# Design review: a nanobody against a helix-turn-helix protein from *Collimonas*

The target is a helix-turn-helix protein from *Collimonas*, and the sequence used here may be only one domain of it. Helix-turn-helix folds are best known for binding DNA.

Target sequence: MKNTDDFEKYTENANKLLDAVMARLDLKSDAALSRCLAVTPPVISKIRHGRTEIGAAMLISLHEASDLSIAELKIFLKSDGVSRMCDS

The binder is a nanobody of 118 residues, a single antibody domain that meets its target mainly through three loops, CDR1, CDR2 and CDR3. Both chains are numbered sequentially from their first residue.

Starting binder sequence: QVQLVESGGGLVQPGGSLRLSCAASGFAVSEAVMNWYRQVPGQGLEWVTSIFSTDLAVYADSVKGRFTVSRDNPKSTVSLQMNSLKPEDTGVYYCMATPLDNPDEEHWGQGTQVTVSS

Computed backbone of the complex, before any changes:
Amino acid sequence: MKNTDDFEKYTENANKLLDAVMARLDLKSDAALSRCLAVTPPVISKIRHGRTEIGAAMLISLHEASDLSIAELKIFLKSDGVSRMCDS
Amino acid sequence: QVQLVESGGGLVQPGGSLRLSCAASGFAVSEAVMNWYRQVPGQGLEWVTSIFSTDLAVYADSVKGRFTVSRDNPKSTVSLQMNSLKPEDTGVYYCMATPLDNPDEEHWGQGTQVTVSS
């Protein structure tokens, strides 16, 4: 884990992505999400609390469940939200 | 050449509504992740919302339930409907596009001012 601020932004993005996917699929709990994505509930918990990233297998499961392309998922998850002050 | 132009900002009373528009040229909005950011006075840029090619939208907690993002692919536009506006929503709103085929590119508009004040 290289940069705490980068991982905090990733965690915020991951949480928002998971919540949006849950809402679209009408999944009402992380337990339901974990079954849908074929991961264990501790994996979801670790992602939500910034202890791990969404792995490749889970990205594929997200793609299959939501129709979002892998490219879109990676773009959103890695977005900084804010670059350092705008390039001059 | 890629260009994004925001419009629809203005002065509105608290509780009011505004609809922002982002007109895109030089690329297909269907082939990018489209985003809204805002610059709040005295703070850095704040992410507001993203909309994916499948129309799945993700929102910042501060705007969820009040703002709705949408896209119109034939018109090459993305819109942000802002309801129940609060003074803390005041800022310059920017449209940003990240193309799927070149995710290291960020294309930014010049912004549109939103002021929520009595």

Every structure and every outcome below is computed, with binding effects judged by a model's own confidence in the interface; nothing has been measured.

The site on the target is mostly helical. One stretch runs from Lys16 to Arg24 and offers Leu17, Ala20 and Val21 between its two basic ends. A second runs from Ala71 to Phe76, with Glu72 and Ile75 prominent. A third surface, from Lys78 to Met85, includes Gly81, Val82 and Arg84. Leu68, in a loop, adds another greasy patch. The site is therefore largely hydrophobic, with charges scattered through it.

In the starting model, CDR2 does much of the work. Binder Phe52 sits among target Leu17, Leu68, Glu72 and Phe76, while binder Leu56 lies against Ala20, Arg24 and Leu68. Binder Ser53 hydrogen-bonds to Glu72. Val33 in CDR1 and Thr98, Leu100 and Pro103 in CDR3 cover the Glu72 and Ile75 region, and framework residues Tyr37, Leu45 and Trp47 extend the contact. This design is the first current lead, and each trial makes one replacement in whichever design then leads.

1. Trial 1 makes the replacement Thr54Pro in CDR2. In the current lead, the backbone of Thr54 hydrogen-bonds to target Arg24, and its side chain rests against Asp67 and Leu68. The result is a predicted loss, so the lead is unchanged. The model gives no trustworthy placement for Pro54, so no new contacts can be read. Proline is rigid and may not suit the loop shape that Thr54 adopts here.

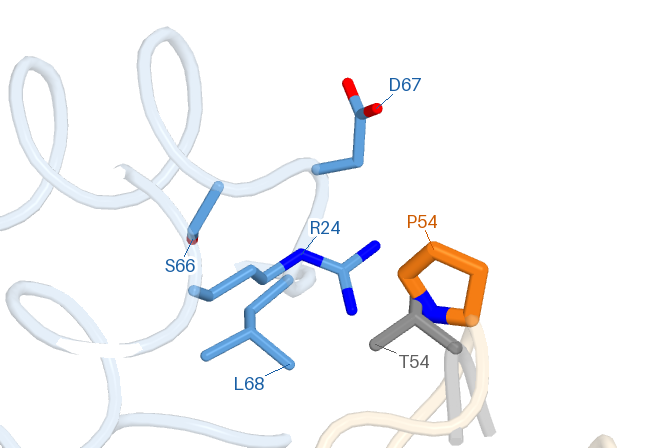
Close-up of Thr54Pro, with the old side chain in gray, the new one in orange and target residues Arg24, Ser66, Asp67 and Leu68 in blue. Only one of the repeated predictions is pictured each time, with dashes for its possible hydrogen bonds; only those that persist from model to model count as bonds in the text.

2. Trial 2 turns to binder position 56, also in CDR2, with the replacement Leu56Tyr. Leu56 lies against target Ala20, Arg24 and Leu68. The larger aromatic side chain is predicted to be strongly deleterious, and the current lead stays in place. The interface around Tyr56 is not modelled with confidence. One possible reason is that tyrosine's polar hydroxyl is poorly matched to the greasy surface around Ala20 and Leu68.

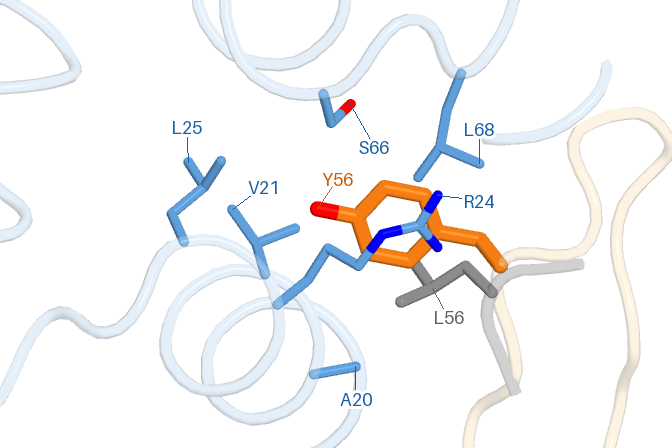
Close-up of Leu56Tyr, with target residues Ala20, Val21, Arg24, Leu25, Ser66 and Leu68.

3. Trial 3 tests Phe52Glu in CDR2. Phe52 is surrounded by target Leu17, Leu68, Glu72 and Phe76, a mostly hydrophobic setting. This replacement is predicted to destabilize the complex severely, and the lead does not change. No reliable pose emerges for Glu52. A negative charge probably fares badly here, among greasy side chains and close to the like-charged Glu72.

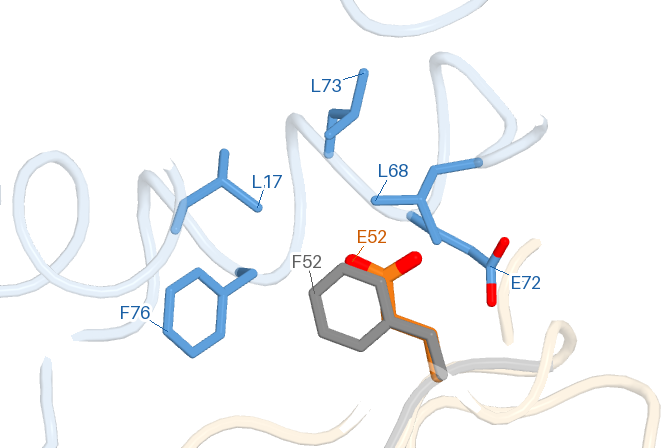
Close-up of Phe52Glu, the variant laid onto the earlier design's pose, with target residues Leu17, Leu68, Glu72, Leu73 and Phe76.

4. Trial 4 moves to CDR3 with the replacement Glu106Tyr. Glu106 has no steady contact with the target in the current lead. The model returns a predicted gain, and Tyr106 is carried forward into a new current lead. Tyr106 shows no steady target contact of its own in this model either, so the contacts do not explain the improvement.

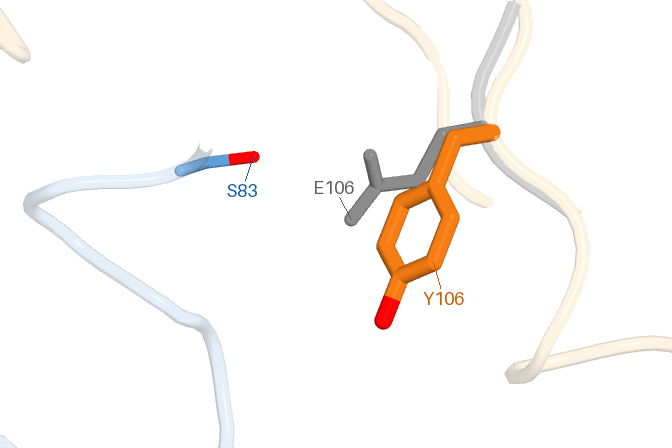
Close-up of Glu106Tyr, with target residue Ser83.

5. Trial 5 returns to position 56, now in the lead that carries Tyr106, and makes the replacement Leu56Val. Leu56 still covers target Ala20, Arg24 and Leu68. Shortening it is predicted to be deleterious, and leucine is kept. Val56 holds on to Arg24 and Leu68 but no longer reaches Ala20. The smaller side chain probably leaves part of this hydrophobic patch uncovered.

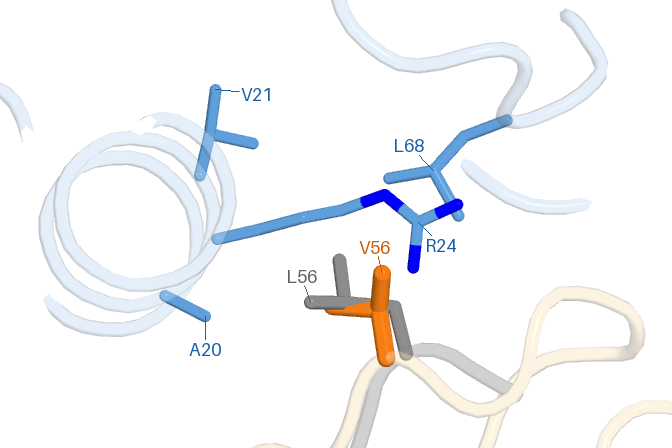
Close-up of Leu56Val, with target residues Ala20, Val21, Arg24 and Leu68.

6. Trial 6 makes the replacement Leu56Phe at the same position, where the leucine touches Ala20, Arg24 and Leu68. It is predicted to stabilize the complex, a plain improvement, and Phe56 joins Tyr106 in the current lead. Phe56 keeps all three of those contacts and adds target Leu17 and Val21, while binder Val58 gains Ala20. There is a cost nearby: Thr54 loses its backbone hydrogen bond to Arg24 and its packing against Leu68. The likeliest reason for the net benefit is the broader hydrophobic cover from a large side chain with no polar group.

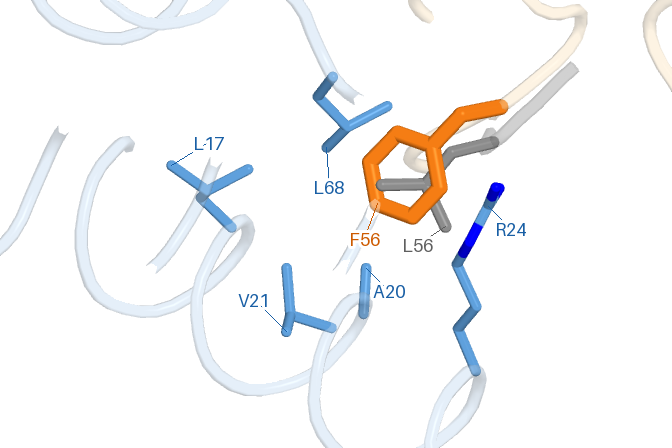
Close-up of Leu56Phe, with target residues Leu17, Ala20, Val21, Arg24 and Leu68.

7. Trial 7 makes the replacement Leu100Val in CDR3. Leu100 rests against target Glu72. The outcome is a large predicted gain, and Val100 enters the current lead alongside Tyr106 and Phe56. Val100 makes the same listed contact with Glu72, and no other contact changes. The size of the gain is therefore unexplained; a better fit for the smaller side chain is possible, but the contacts do not show it.

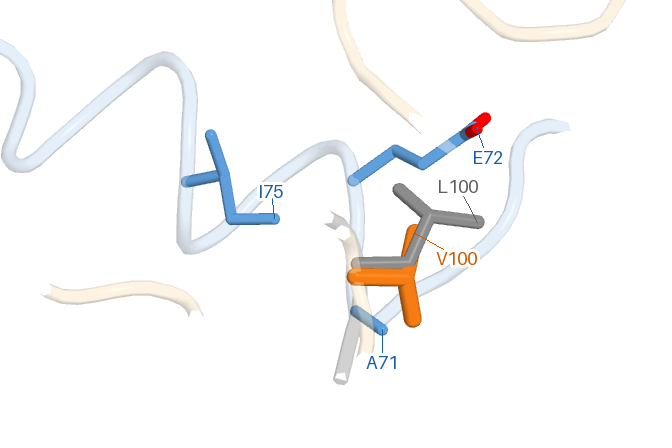
Close-up of Leu100Val, with target residues Ala71, Glu72 and Ile75.

8. Trial 8 goes back to position 54 with the replacement Thr54Ala. In the current lead, Thr54 makes only a slight contact with target Leu68. Even so, the change is predicted to be strongly deleterious, and threonine remains. Ala54 grazes Arg24 instead. Farther away, binder Tyr37 loses both its hydrogen bond to the backbone of Gly81 and its packing there, and Phe52 loses Leu73. Those losses fit the direction of the result, but why so small a trim should cause them is unclear.

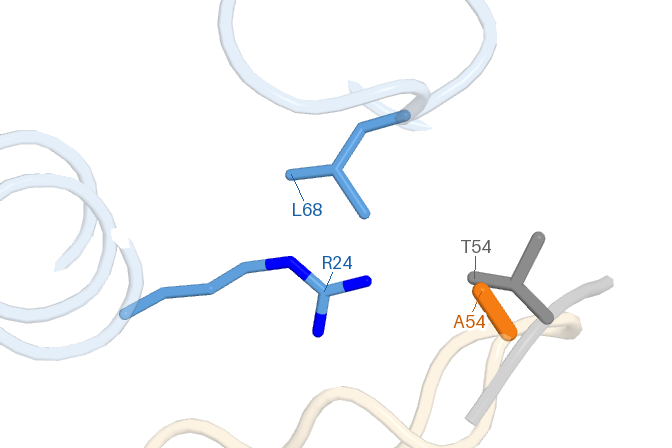
Close-up of Thr54Ala, with target residues Arg24 and Leu68.

9. Trial 9 makes the replacement Tyr59Ile, at the edge of CDR2. Tyr59 has no steady contact with the target. The change is predicted to be neutral, and the current lead keeps its tyrosine. Ile59 makes no steady contact either, although binder Leu45 loses its packing against target Val82. The likely reason for so little effect is simply that this side chain stays clear of the target.

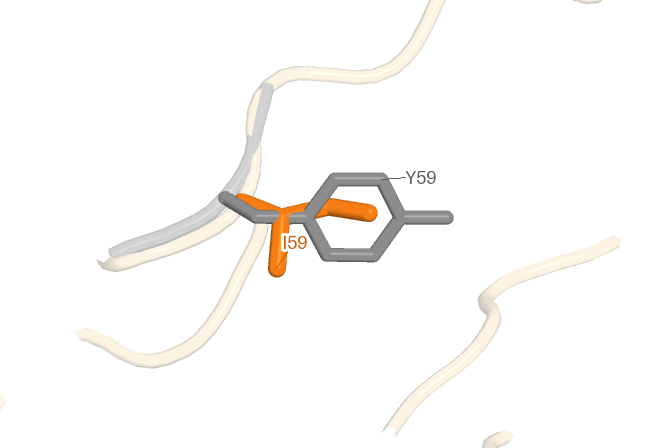
Close-up of Tyr59Ile, where no target residue is close enough to be drawn.

10. Trial 10 tests Pro103Gly in CDR3. Pro103 packs against target Ile75. Glycine brings a predicted loss, and Pro103 stays in the lead. Gly103 makes only a faint contact with Ile75. Binder Val100 picks up Ile75 in partial compensation, but Tyr37 loses its hydrogen bond to the backbone of Gly81 and Tyr106 loses its packing against the same residue. With no side chain, glycine probably cannot replace the hydrophobic cover that proline gives Ile75.

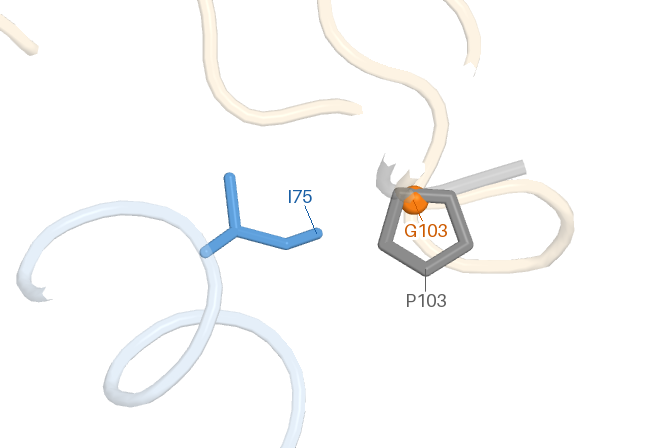
Close-up of Pro103Gly, with target residue Ile75.

11. Trial 11 makes the replacement Phe56Leu, restoring the starting residue at position 56 while Tyr106 and Val100 stay in place. Phe56 covers target Leu17, Ala20, Val21, Arg24 and Leu68. The reversal is predicted to be deleterious, so phenylalanine is retained. Leu56 keeps Ala20, Arg24 and Leu68 but gives up Leu17 and Val21. The backbone hydrogen bond from Thr54 to Arg24 returns, while the one from Tyr37 to the backbone of Gly81 disappears. The smaller hydrophobic side chain again appears to cover too little of the helix.

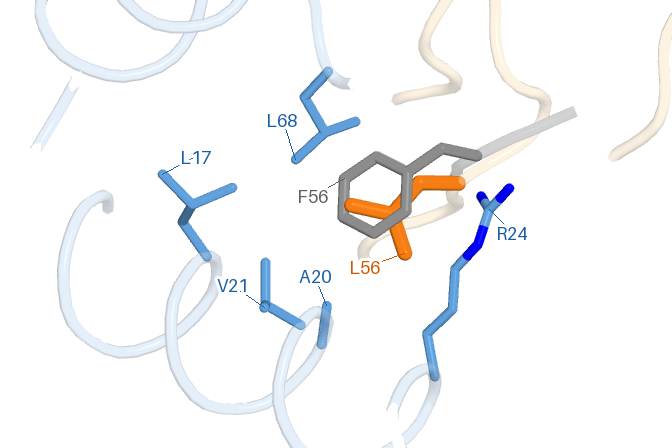
Close-up of Phe56Leu, with target residues Leu17, Ala20, Val21, Arg24 and Leu68.

12. Trial 12 makes the replacement Val33Pro in CDR1. Val33 packs against target Glu72 and Ile75. The model predicts a large loss, and valine stays. Pro33 nonetheless keeps both contacts, and binder Val100 even gains Ile75, while Phe56 loses Leu17. The direct contacts at position 33 thus do not account for the damage. Proline's rigidity may disturb the loop, though this remains a guess.

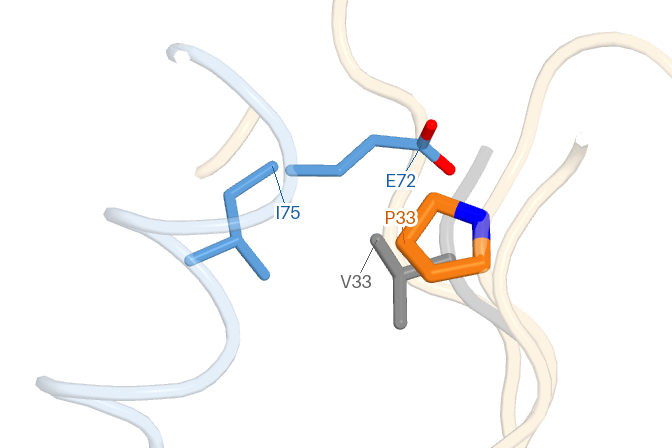
Close-up of Val33Pro, with target residues Glu72 and Ile75.

13. Trial 13 makes the replacement Thr54Asp. Thr54 still has only its slight contact with target Leu68. The new charge is predicted to destabilize the complex, and the current lead stands. Asp54 lightly touches Asp67 and Leu68. Elsewhere, Tyr37 loses its hydrogen bond to the backbone of Gly81, Asp104 loses its backbone hydrogen bond to Arg84, and Tyr106 loses its packing against Asp80. Bringing a negative charge near the target's own Asp67 is a plausible part of the problem.

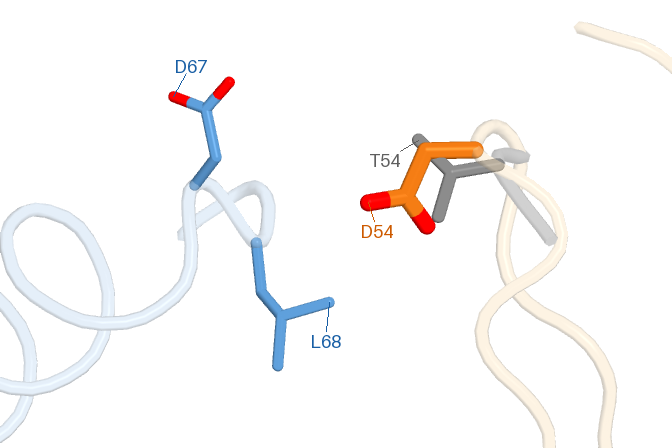
Close-up of Thr54Asp, with target residues Asp67 and Leu68.

14. Trial 14 revisits position 52 with the replacement Phe52Tyr, which adds a single hydroxyl group. Phe52 now packs against target Leu68, Glu72, Leu73 and Phe76. A large predicted loss follows, and Phe52 is kept. The model finds no dependable arrangement for Tyr52. The added polar group may be unwelcome in such a hydrophobic setting.

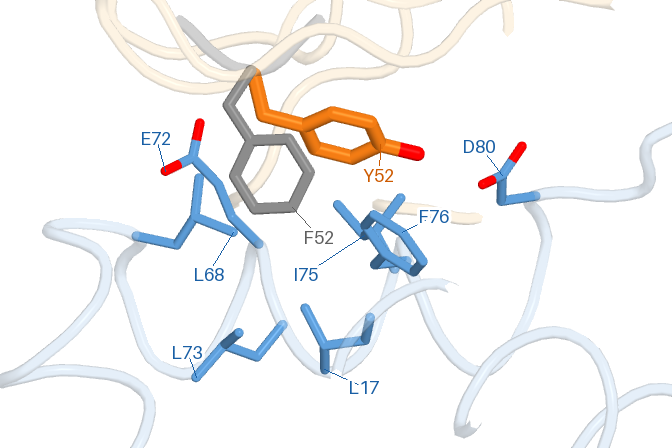
Close-up of Phe52Tyr, with target residues Leu17, Leu68, Glu72, Leu73, Ile75, Phe76 and Asp80.

15. Trial 15 makes the replacement Phe56Asp, exchanging a large aromatic side chain for a short, charged one. Phe56 spans target Leu17, Ala20, Val21, Arg24 and Leu68. The exchange is predicted to be severely deleterious, and the lead is unaltered. Asp56 has no pose that can be relied on. Although Arg24 is nearby and carries the opposite charge, that attraction probably cannot repay the lost hydrophobic cover.

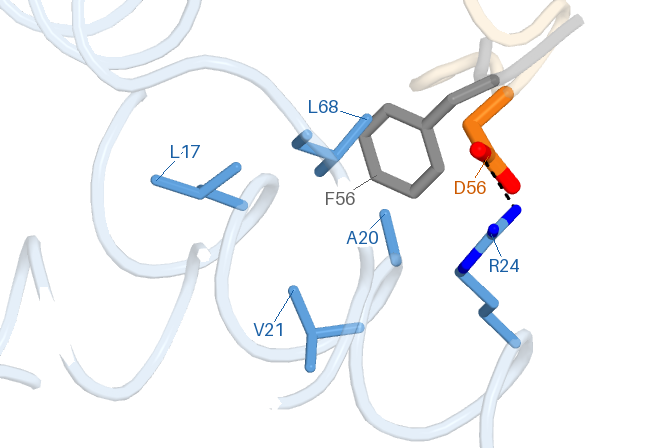
Close-up of Phe56Asp, with target residues Leu17, Ala20, Val21, Arg24 and Leu68.

16. Trial 16 makes the replacement Tyr59Met. As before, Tyr59 has no steady contact with the target. The prediction is again neutral, and tyrosine stays in the current lead. Met59 makes no steady contact, and no other contact changes. This fits a position whose side chain has little direct part in binding.

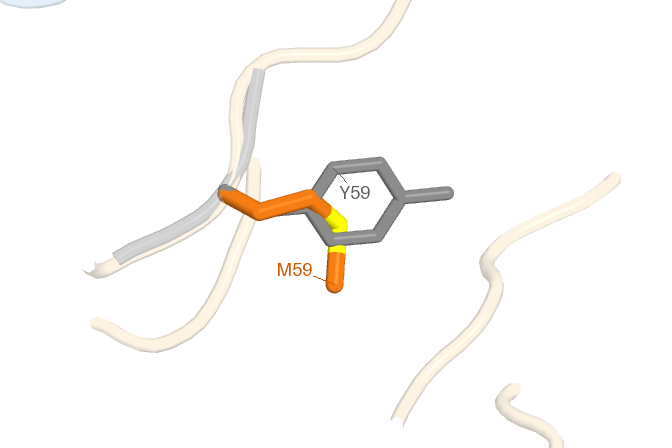
Close-up of Tyr59Met, where no target residue is close enough to be drawn.

17. Trial 17 makes the replacement Asp104Tyr in CDR3. The backbone of Asp104 hydrogen-bonds to target Arg84. The outcome is a predicted loss, and aspartate remains. Tyr104 has no steady target contact, and binder Tyr37 loses both its hydrogen bond to the backbone of Gly81 and its packing there. The much larger side chain may not be accommodated without shifting this part of CDR3.

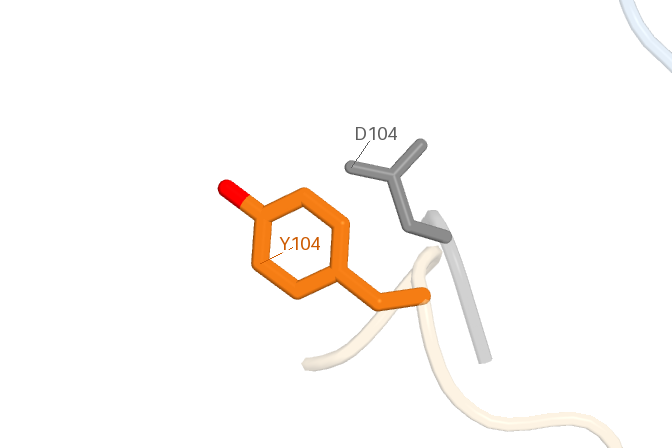
Close-up of Asp104Tyr, where no target residue is close enough to be drawn.

The overall best design is therefore the one reached in trial 7, which carries Glu106Tyr, Leu56Phe and Leu100Val. It shows a large predicted gain over the starting design, and its interface is modelled with confidence.

Final binder sequence: QVQLVESGGGLVQPGGSLRLSCAASGFAVSEAVMNWYRQVPGQGLEWVTSIFSTDFAVYADSVKGRFTVSRDNPKSTVSLQMNSLKPEDTGVYYCMATPVDNPDEYHWGQGTQVTVSS

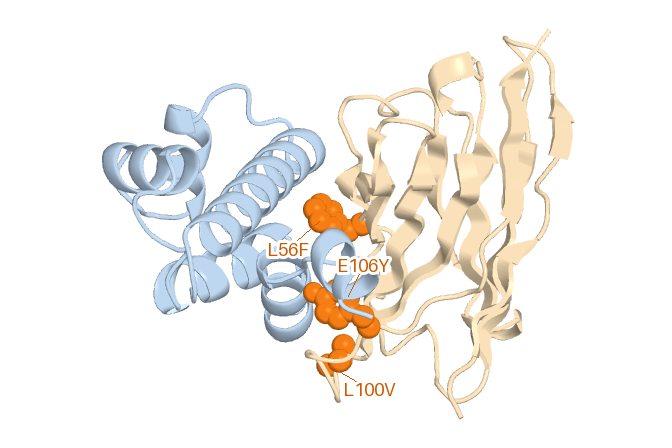
The whole final complex, with the target in pale blue, the binder in pale orange and the side chains that differ from the start as orange spheres.

What this target wants, as far as the predictions show, is a hydrophobic CDR2 set against its helices. Position 52 favors phenylalanine, among Leu68, Glu72, Leu73 and Phe76; both glutamate and tyrosine are predicted to cost a great deal there. Position 56 favors a large, wholly nonpolar side chain. Phenylalanine is predicted to beat leucine whichever way the swap is made, valine falls short of leucine, and tyrosine and aspartate do badly. Threonine is the best residue tried at position 54, where proline, alanine and aspartate all lose, though its slight contacts do not fully say why.

Around Glu72 and Ile75, the predictions favor valine at positions 33 and 100 and proline at 103. The benefit of Val100 is large but unexplained, and proline at 33 is best avoided. At 104, aspartate is preferred to tyrosine, and its backbone bond to Arg84 is worth preserving. Tyrosine at 106 is preferred to glutamate; in the final model it packs against Asp80, Gly81 and Arg84 and hydrogen-bonds to the backbone of Asp80, contacts that were not steady when it was introduced. Position 59 tolerates isoleucine and methionine, so it offers freedom but no demonstrated gain.

Other contacts in the final model remain untested by replacement: Ser53 with Glu72, Asp55 in a salt bridge with Arg24, Trp47 against Lys16 and Phe76, and Tyr37 at Gly81. The last deserves particular care, since it is weakened or lost in several of the losing trials. The predictions favor keeping these in place, filling the greasy patches with nonpolar side chains, and avoiding charge or stray polar groups at positions 52 and 56.